Engineer: A glutamate in a loop near the target's C-terminus sits among tyrosine and arginine side chains from our nanobody. The target is a gene transfer agent family protein from Alphaproteobacteria.

Its sequence is: MSKGNELCNPARGEVAITLQGRRHVLCPSFAALAAAEAEGKPILALVEEAAEGRTRLSDIAHLFHFCLVADGKERRLTPAELGEAILKSGLAEALAAYRRLLEAALCGDRKEADGG

The starting nanobody is: QVQLQESGGGLVQPGGSLRLSCAASGFTISKYATGWFRQAPGKEREFVAASNWILGRTNYADSVKGRFTISTDNAKNTVYLQMNSLNSGDTAVYYCAASRSLFAPADDPDGYDYWGQGTQVTVSS

A model of the two together, with the target as the first chain:
């Protein structure tokens, strides 16, 4: 089901994350991923590193920085600010969200029969 | 309905070969990590083989390396386990499994979201 800015839309690959008590939505749009690649590693390099268990906190913060869905009134958090927020909120949830973003980019819409 | 259905099990002599099939319906199996586990009576499920088809990464349990091969036929939406040089330790019910996660440990059954009903393999002289 599609929902507002504070809710995620799985059909668009959106992923929710809570950082320091605030809910954020991440969207792996082409524009976001292309911008992330221009300023850092190729997305496929991030995928390879994730598959090998070598993901860096800085890579998580970097991808989040570009994939955050803006609410229109707050400035975009920098990768440094995101890195600090991730540490304070817990790396485990952030890593799970990061992996879901990469899966959305790799797999596209994975059509399944409704299983519940 | 999302389903995995194993077939191809049976009775085989030591040193023989079998090919197990796992037909998927309700989803595209090549977009998921897939694996084979086995369970002998009174034991926990044991990892056998898994592959992430998108990432091209394949893992085998040490006890089956060089003897078993996991593969896929995307046109048939089917995953296979070719089992060669079978021995009595390979006797078990074999289960096919699929995971939405491309990055979870291949050998952890808790990381798999969908399971087949199993097919019996018996290695007996």
């Amino acid at each position: 089901m599609s929902k507002g800015n504070e809710l995620c839309n799985p059909a668009r690959g959106e992923v929710a994350i809570t950082l320091q008590g605030r809910r954020h939505v991440l969207c792996p749009s082409f524009a976001a991923l292309a911008a992330a690649e221009a300023e850092g590693k190729p997305i496929l390099a991030l995928v390879e590193e994730a598959a090998e268990g070598r993901t860096r906190l800085s890579d998580i913060a970097h991808l989040f920085h570009f994939c955050l869905v803006a609410d229109g009134k707050e400035r975009r958090l920098t990768p440094a600010e995101l890195g600090e927020a991730i540490l304070k909120s817990g790396l485990a949830e952030a890593l799970a969200a990061y992996r879901r973003l990469l899966e959305a980019a790799l797999c596209g819409d994975r059509k399944e029969a409704d299983g519940g | 309905q999302v389903q995995l259905q194993e077939s191809g099990g049976g009775l085989v002599q030591p040193g023989g070969s079998l090919r197990l099939s796992c037909a998927a319906s309700g989803f595209t199996i090549s977009k998921y990590a897939t694996g084979w586990f086995r369970q002998a009576p009174g034991k926990e499920r044991e990892f056998v083989a898994a592959s992430n088809w998108i990432l091209g990464r394949t893992n085998y349990a040490d006890s089956v390396k060089g003897r078993f091969t996991i593969s896929t036929d995307n046109a048939k939406n089917t995953v296979y386990l070719q089992m060669n040089s079978l021995n009595s330790g390979d006797t078990a019910v074999y289960y096919c499994a699929a995971s939405r996660s491309l990055f979870a440990p291949a050998d952890d059954p808790d990381g798999y979201d969908y399971w087949g009903q199993g097919t019996q393999v018996t290695v007996s002289s």

How do they meet?

Analyst: That residue is target Glu112, numbering sequentially along each chain rather than by an antibody scheme. The binder's Tyr32, Arg100 and Tyr114 gather around it, while Lys31 lies against target Arg110 in the same loop. Binder Ile54, Leu55, Arg57, Leu102 and Phe103 rest on the neighbouring target helices. All structures and binding effects here are computed rather than measured, so they may be mistaken.

Engineer: What does Arg100Phe/Tyr114Asn do in the binder's CDR3?

Analyst: The modelled interaction gets much weaker. In the parent, our best design so far, Arg100 forms a salt bridge with target Glu112, and Tyr114 hydrogen-bonds to that glutamate and lies against it. The new design has no reliable placement. Losing both the charge and the phenol ring probably leaves Glu112 poorly held, though the swaps can't be judged separately.

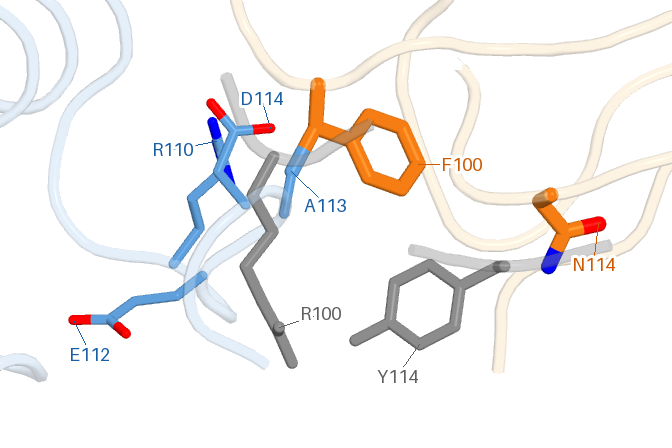
Arg100Phe/Tyr114Asn, with old side chains in gray, new ones in orange, and target Arg110, Glu112, Ala113 and Asp114 in blue. Each close-up shows one of several predicted models, with close polar atoms joined by dashes; a bond that most other predictions lack is treated as absent in the text.

Engineer: And Ile29Val, in CDR1?

Analyst: It weakens the predicted interaction. Neither isoleucine nor valine keeps a steady hold on the target, so the contacts don't explain the drop.

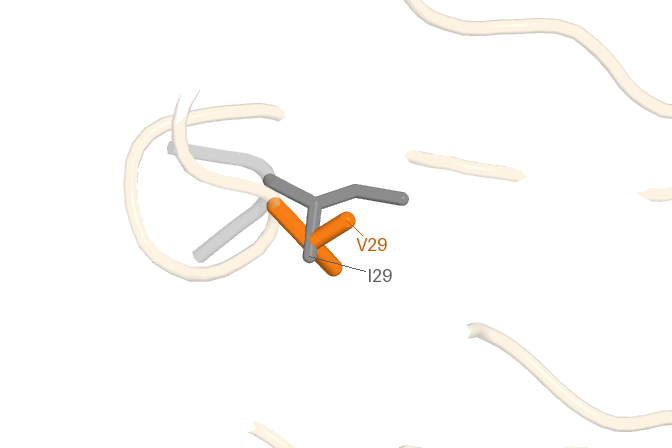
Ile29Val, with no target residue near enough to draw.

Engineer: How does Leu55Val fare in CDR2?

Analyst: Predicted binding is far weaker. Leu55 nestles against target Val47, whereas the valine design can't be positioned with confidence. Valine is still hydrophobic, but it is shorter and branches nearer the backbone, so it may fall short of the helix or distort CDR2.

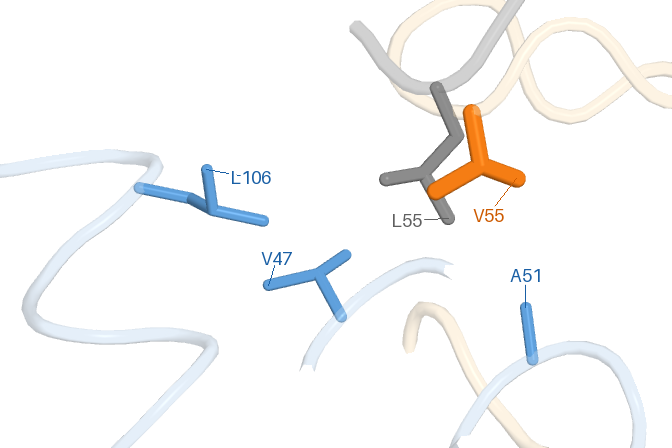
Leu55Val beside target Val47, Ala51 and Leu106.

Engineer: What about Lys31Arg/Tyr32Gly in CDR1?

Analyst: That pair greatly weakens the modelled interaction. Lys31 hydrogen-bonds to the backbone of target Cys107, while Tyr32 lies against Arg110 and Glu112 and hydrogen-bonds to the latter. No dependable arrangement emerges afterwards. Arginine keeps the charge, but glycine removes the ring and may loosen the loop, making it the likelier, though unproven, cause.

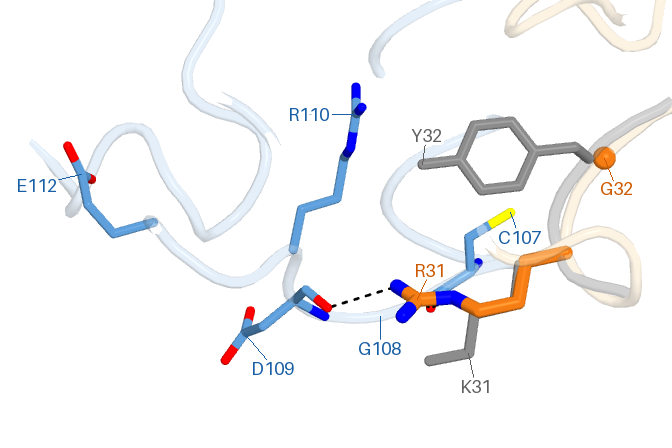
Lys31Arg/Tyr32Gly near target Cys107, Arg110 and Glu112.

Engineer: Then Tyr32Lys on its own?

Analyst: The computed interaction is much weaker, and the binder's position becomes uncertain. Lysine could in principle pair with target Glu112, but it would also sit near the positive Arg110. Tyrosine's neutral ring and hydroxyl seem better suited to touching both.

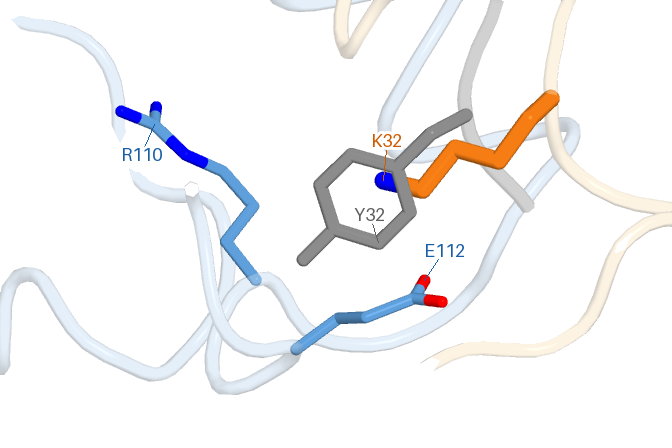
Tyr32Lys with target Arg110 and Glu112.

Engineer: What comes of Pro109Gln/Asp110Gly/Gly111Glu in CDR3?

Analyst: The modelled interaction gets stronger, and this design becomes the parent. None of these binder positions touches the target consistently, before or after. Removing a proline and shifting a glycine might let CDR3 settle differently, but the contacts show no cause, and no single swap can take the credit.

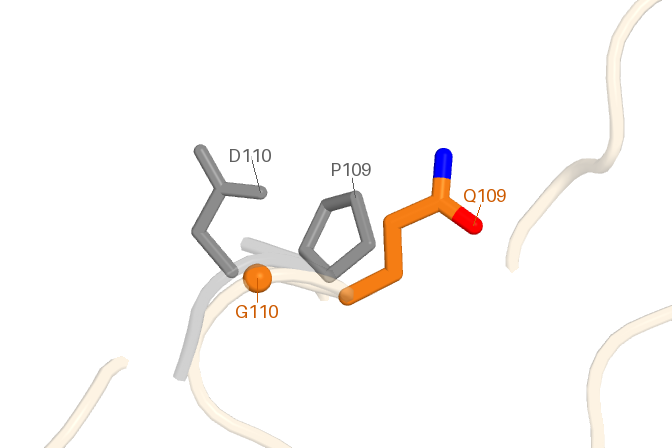
The Pro109Gln/Asp110Gly swaps, with no target residue within drawing range.

Engineer: How about Leu102Lys, also in CDR3?

Analyst: Predicted binding weakens sharply. Binder Leu102 leans on target Glu103 and Cys107, and its backbone hydrogen-bonds to Glu103. With lysine there is no trustworthy fit. Despite the nearby glutamate, this spot probably prefers a nonpolar side chain, since partly burying a charge is costly.

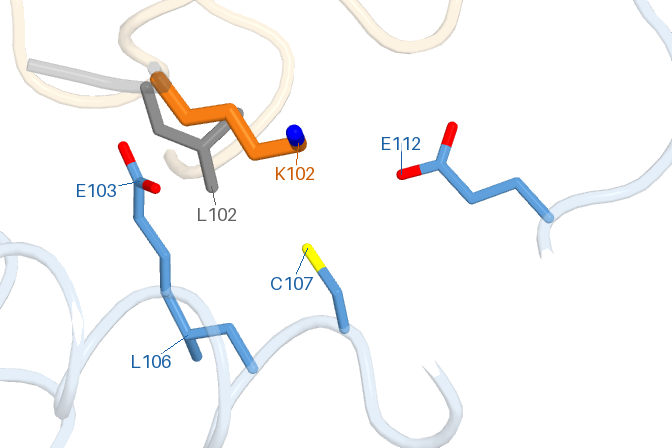
Leu102Lys among target Glu103, Leu106, Cys107 and Glu112.

Engineer: And Ile29Val/Ala106Pro, spanning CDR1 and CDR3?

Analyst: The modelled interaction is essentially unchanged, so the parent stays. Neither position has a lasting target contact in either form. Binder Leu102 loses its packing against target Cys107, with no evident net cost.

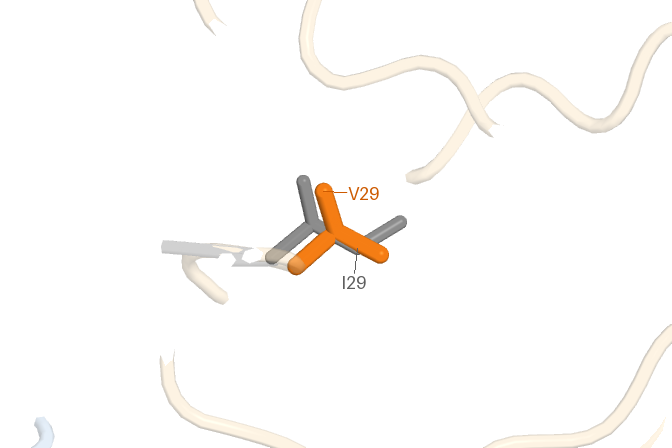
The Ile29Val swap of this pair, with no target residue close enough to show.

Engineer: What does Ser101Met do in CDR3?

Analyst: It makes the predicted interaction far weaker. Ser101 only grazes target Glu103, yet the methionine design finds no convincing placement. The position lies between the binder's Arg100 and Leu102, whose backbones both hydrogen-bond to the target, so a long side chain may crowd or reshape that stretch.

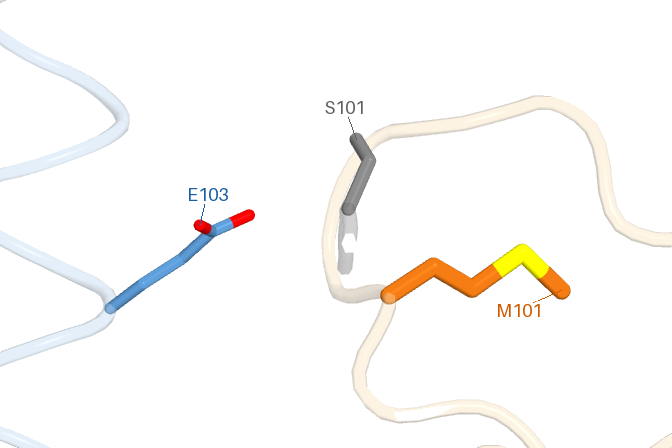
Ser101Met next to target Glu103.

Engineer: What happens with Ile29Val/Trp53Tyr, in CDR1 and CDR2?

Analyst: Modelled binding strengthens, and both swaps enter the parent. Neither position steadily contacts the target before or after, and binder Ile54 and Leu102 both lose packing against target Cys107, so the contacts leave the gain unexplained. Ile29Val alone was unfavorable in an earlier parent, which hints at the smaller ring or the combination, but Trp53Tyr isn't isolated.

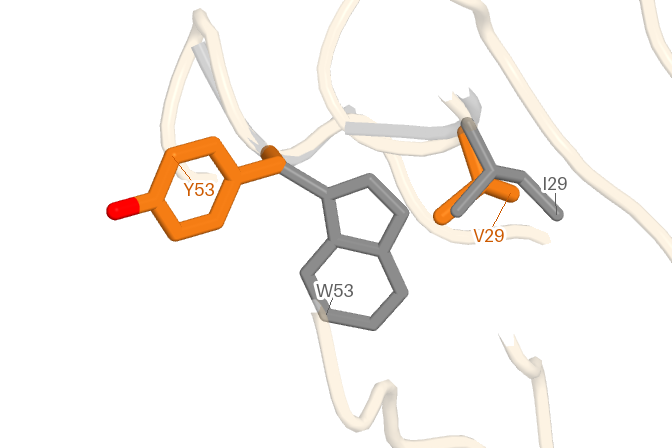
Ile29Val/Trp53Tyr, with no target residue near enough to appear.

Engineer: How does Phe27Gln/Arg57Glu/Ser101Leu do, with a swap in each CDR?

Analyst: The computed interaction becomes much weaker. In the parent, Arg57 hydrogen-bonds to the backbone of target Ala51 and forms a salt bridge with Glu52, while Phe27 and Ser101 merely brush the target. The new contacts can't be trusted. Glutamate could repel Glu52, and leucine may crowd position 101 as methionine might, but the blame can't be divided.

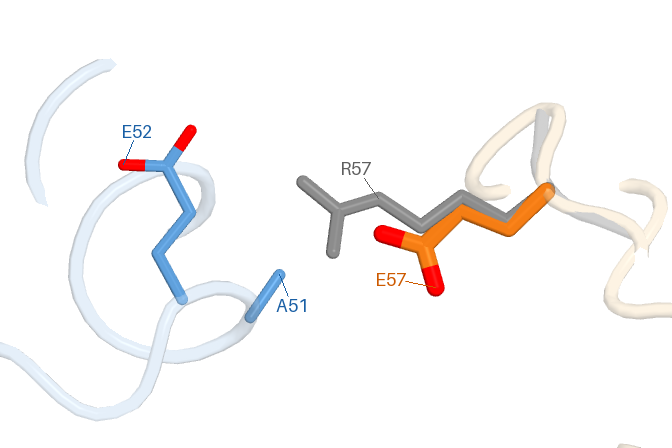
Arg57Glu overlaid on the parent's pose, with target Ala51 and Glu52.

Engineer: And Gly26Arg/Arg57Thr/Leu102Gly, again across the CDRs?

Analyst: Here the modelled interaction is far weaker. Gly26 skims the target loop from Lys111 to Ala113, Arg57 engages Ala51 and Glu52, and Leu102 sits against Glu103. The altered binder has no settled position. Added bulk at 26, lost charge at 57 and lost packing at 102 could each contribute.

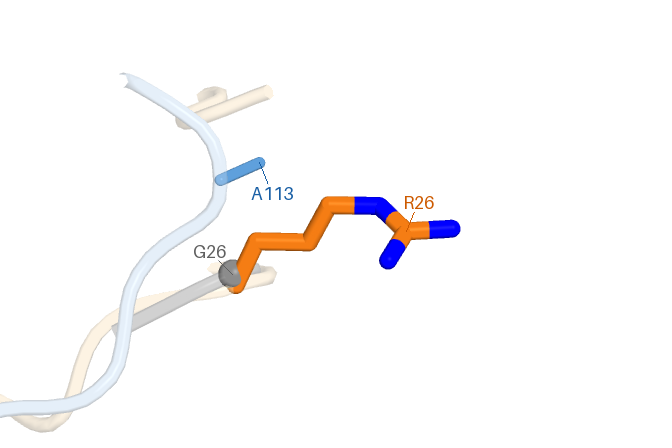
Gly26Arg overlaid on the parent's pose, beside target Ala113.

Engineer: What about Phe27Arg/Tyr114Asp, in CDR1 and CDR3?

Analyst: A large weakening of the interaction is predicted. Where Phe27 hardly reached the target, Arg27 hydrogen-bonds to the backbone of Arg110 and lies along Lys111 and Glu112. Binder Tyr32 also gains a bond to that backbone, but stops packing against Glu112, and Asp114 keeps none of Tyr114's hold on it. The new contacts apparently can't offset trading a ring for a negative charge near the glutamate, although neither swap is seen alone.

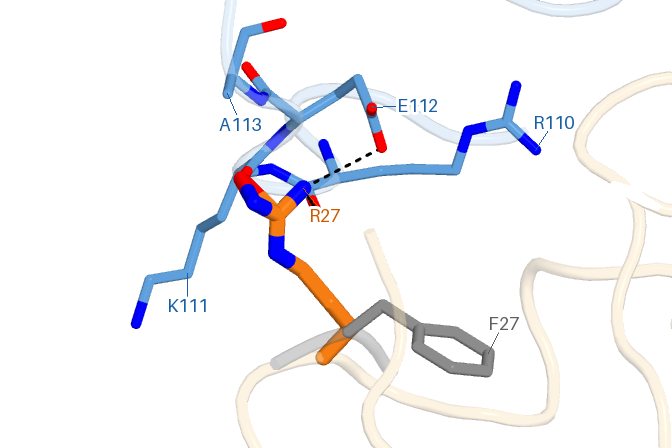
Phe27Arg alongside target Arg110, Lys111, Glu112 and Ala113.

Engineer: What is the effect of Tyr32Ser in CDR1?

Analyst: Modelled binding gets much weaker. Serine loses the tyrosine's contacts with target Arg110 and Glu112, and the damage spreads: binder Arg100 loses its salt bridge to Glu112, and Tyr114 loses its hydrogen bond and packing there. A hydroxyl on a short side chain seems insufficient. Together with the lysine and glycine designs, this suggests that the ring organizes the whole cluster.

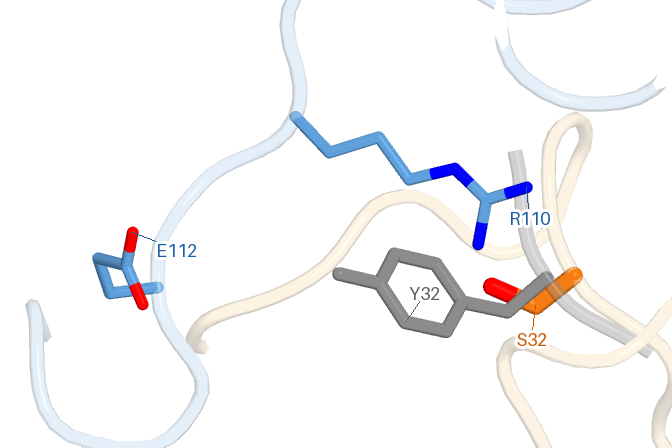
Tyr32Ser facing target Arg110 and Glu112.

Engineer: And next door, Lys31His?

Analyst: The predicted interaction is weaker. Histidine retains the packing and backbone hydrogen bond with target Arg110, but gives up lysine's packing against Cys107 and the bond to its backbone. A long, flexible amine probably reaches that helix end better than a short, mostly neutral ring.

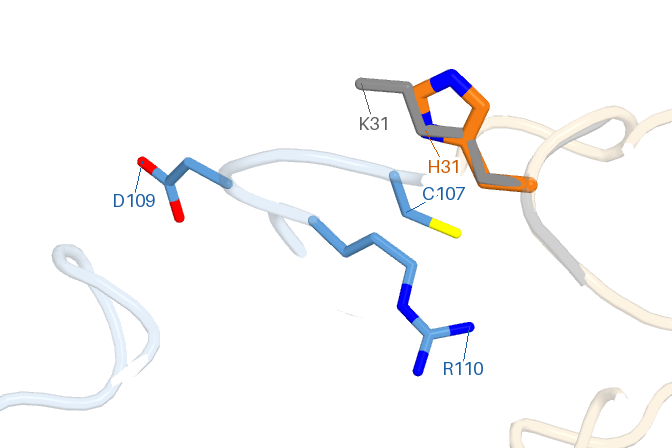
Lys31His near target Cys107, Asp109 and Arg110.

Engineer: How does Arg100Gln/Phe103Gln/Tyr114Asn turn out in CDR3?

Analyst: It leaves the modelled interaction far weaker. Binder Phe103 fits among target Val47, Ala50, Ala51, Arg99, Leu102 and Glu103, while Arg100 and Tyr114 hold Glu112. With amides in their place, no reliable complex is predicted. The swaps probably undermine both the largely nonpolar pocket and the glutamate cluster, in unknown proportions.

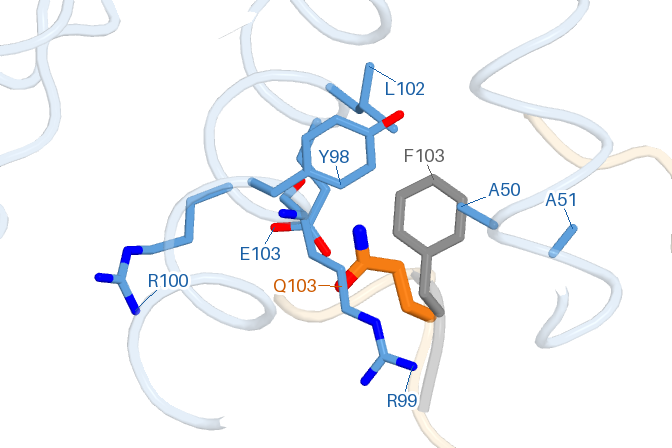
Phe103Gln overlaid on the parent's pose, with target residues including Ala50, Ala51, Arg99, Leu102 and Glu103.

Engineer: What does Asn52Val do in CDR2?

Analyst: It strengthens the modelled interaction, and the swap is kept. Neither asparagine nor valine is in sustained contact with the target. Valine might steady CDR2 from within, but the contacts offer no explanation.

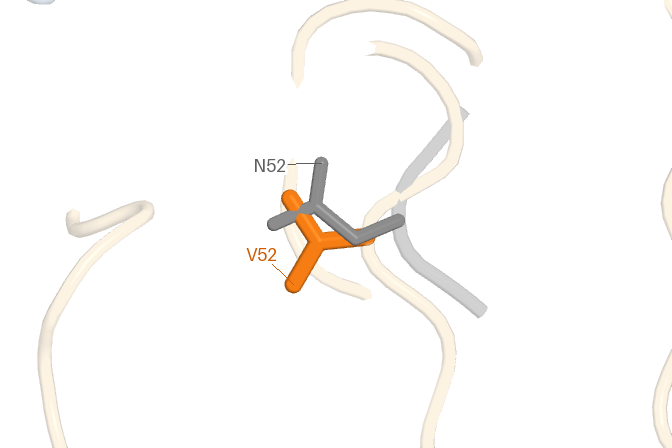
Asn52Val, with no target residue close enough to draw.

Engineer: Which design comes out best overall?

Analyst: The one carrying Ile29Val/Asn52Val/Trp53Tyr/Pro109Gln/Asp110Gly/Gly111Glu. Its predicted interaction is far stronger than the starting nanobody's, and its interface is modelled with confidence.

Its sequence is: QVQLQESGGGLVQPGGSLRLSCAASGFTVSKYATGWFRQAPGKEREFVAASVYILGRTNYADSVKGRFTISTDNAKNTVYLQMNSLNSGDTAVYYCAASRSLFAPADDQGEYDYWGQGTQVTVSS

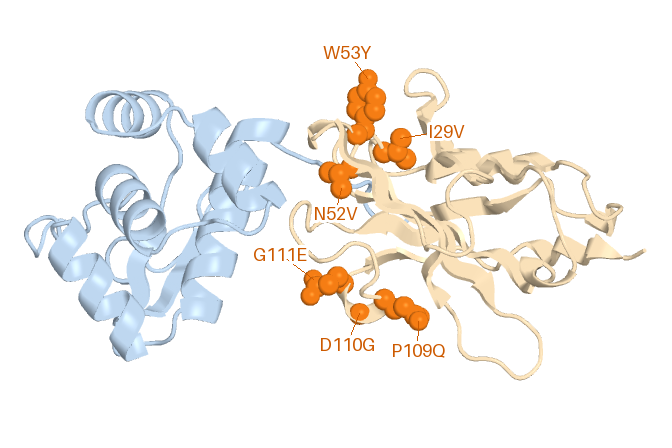
The whole final complex, with the target pale blue, the binder pale orange and side chains that differ from the start as orange spheres.

Engineer: So what does this target want from a binder?

Analyst: At the target's loop, the predictions favor tyrosines at binder positions 32 and 114 and arginine at 100, surrounding Glu112 with rings, hydrogen bonds and positive charge. The case for Tyr32 is clearest, since it is swapped alone. Lysine at 31 spans target Cys107 and Arg110.

On the helices, they favor nonpolar side chains: binder Phe103 in the pocket, Leu102 against target Glu103, and Ile54 against Leu106, with Arg57 reaching Ala51 nearby. Support varies, because Ile54 is never swapped, and Phe103 and Arg57 change only alongside other residues. Leucine is preferred to valine at 55, although the final interface no longer shows its contact with target Val47, or Arg57's salt bridge.

The predictions argue against stripping the rings around Glu112, adding bulk at binder position 101 or putting lysine at 102. Every gain comes from positions without steady target contacts, so they favor keeping the contact residues and varying the loop positions around them.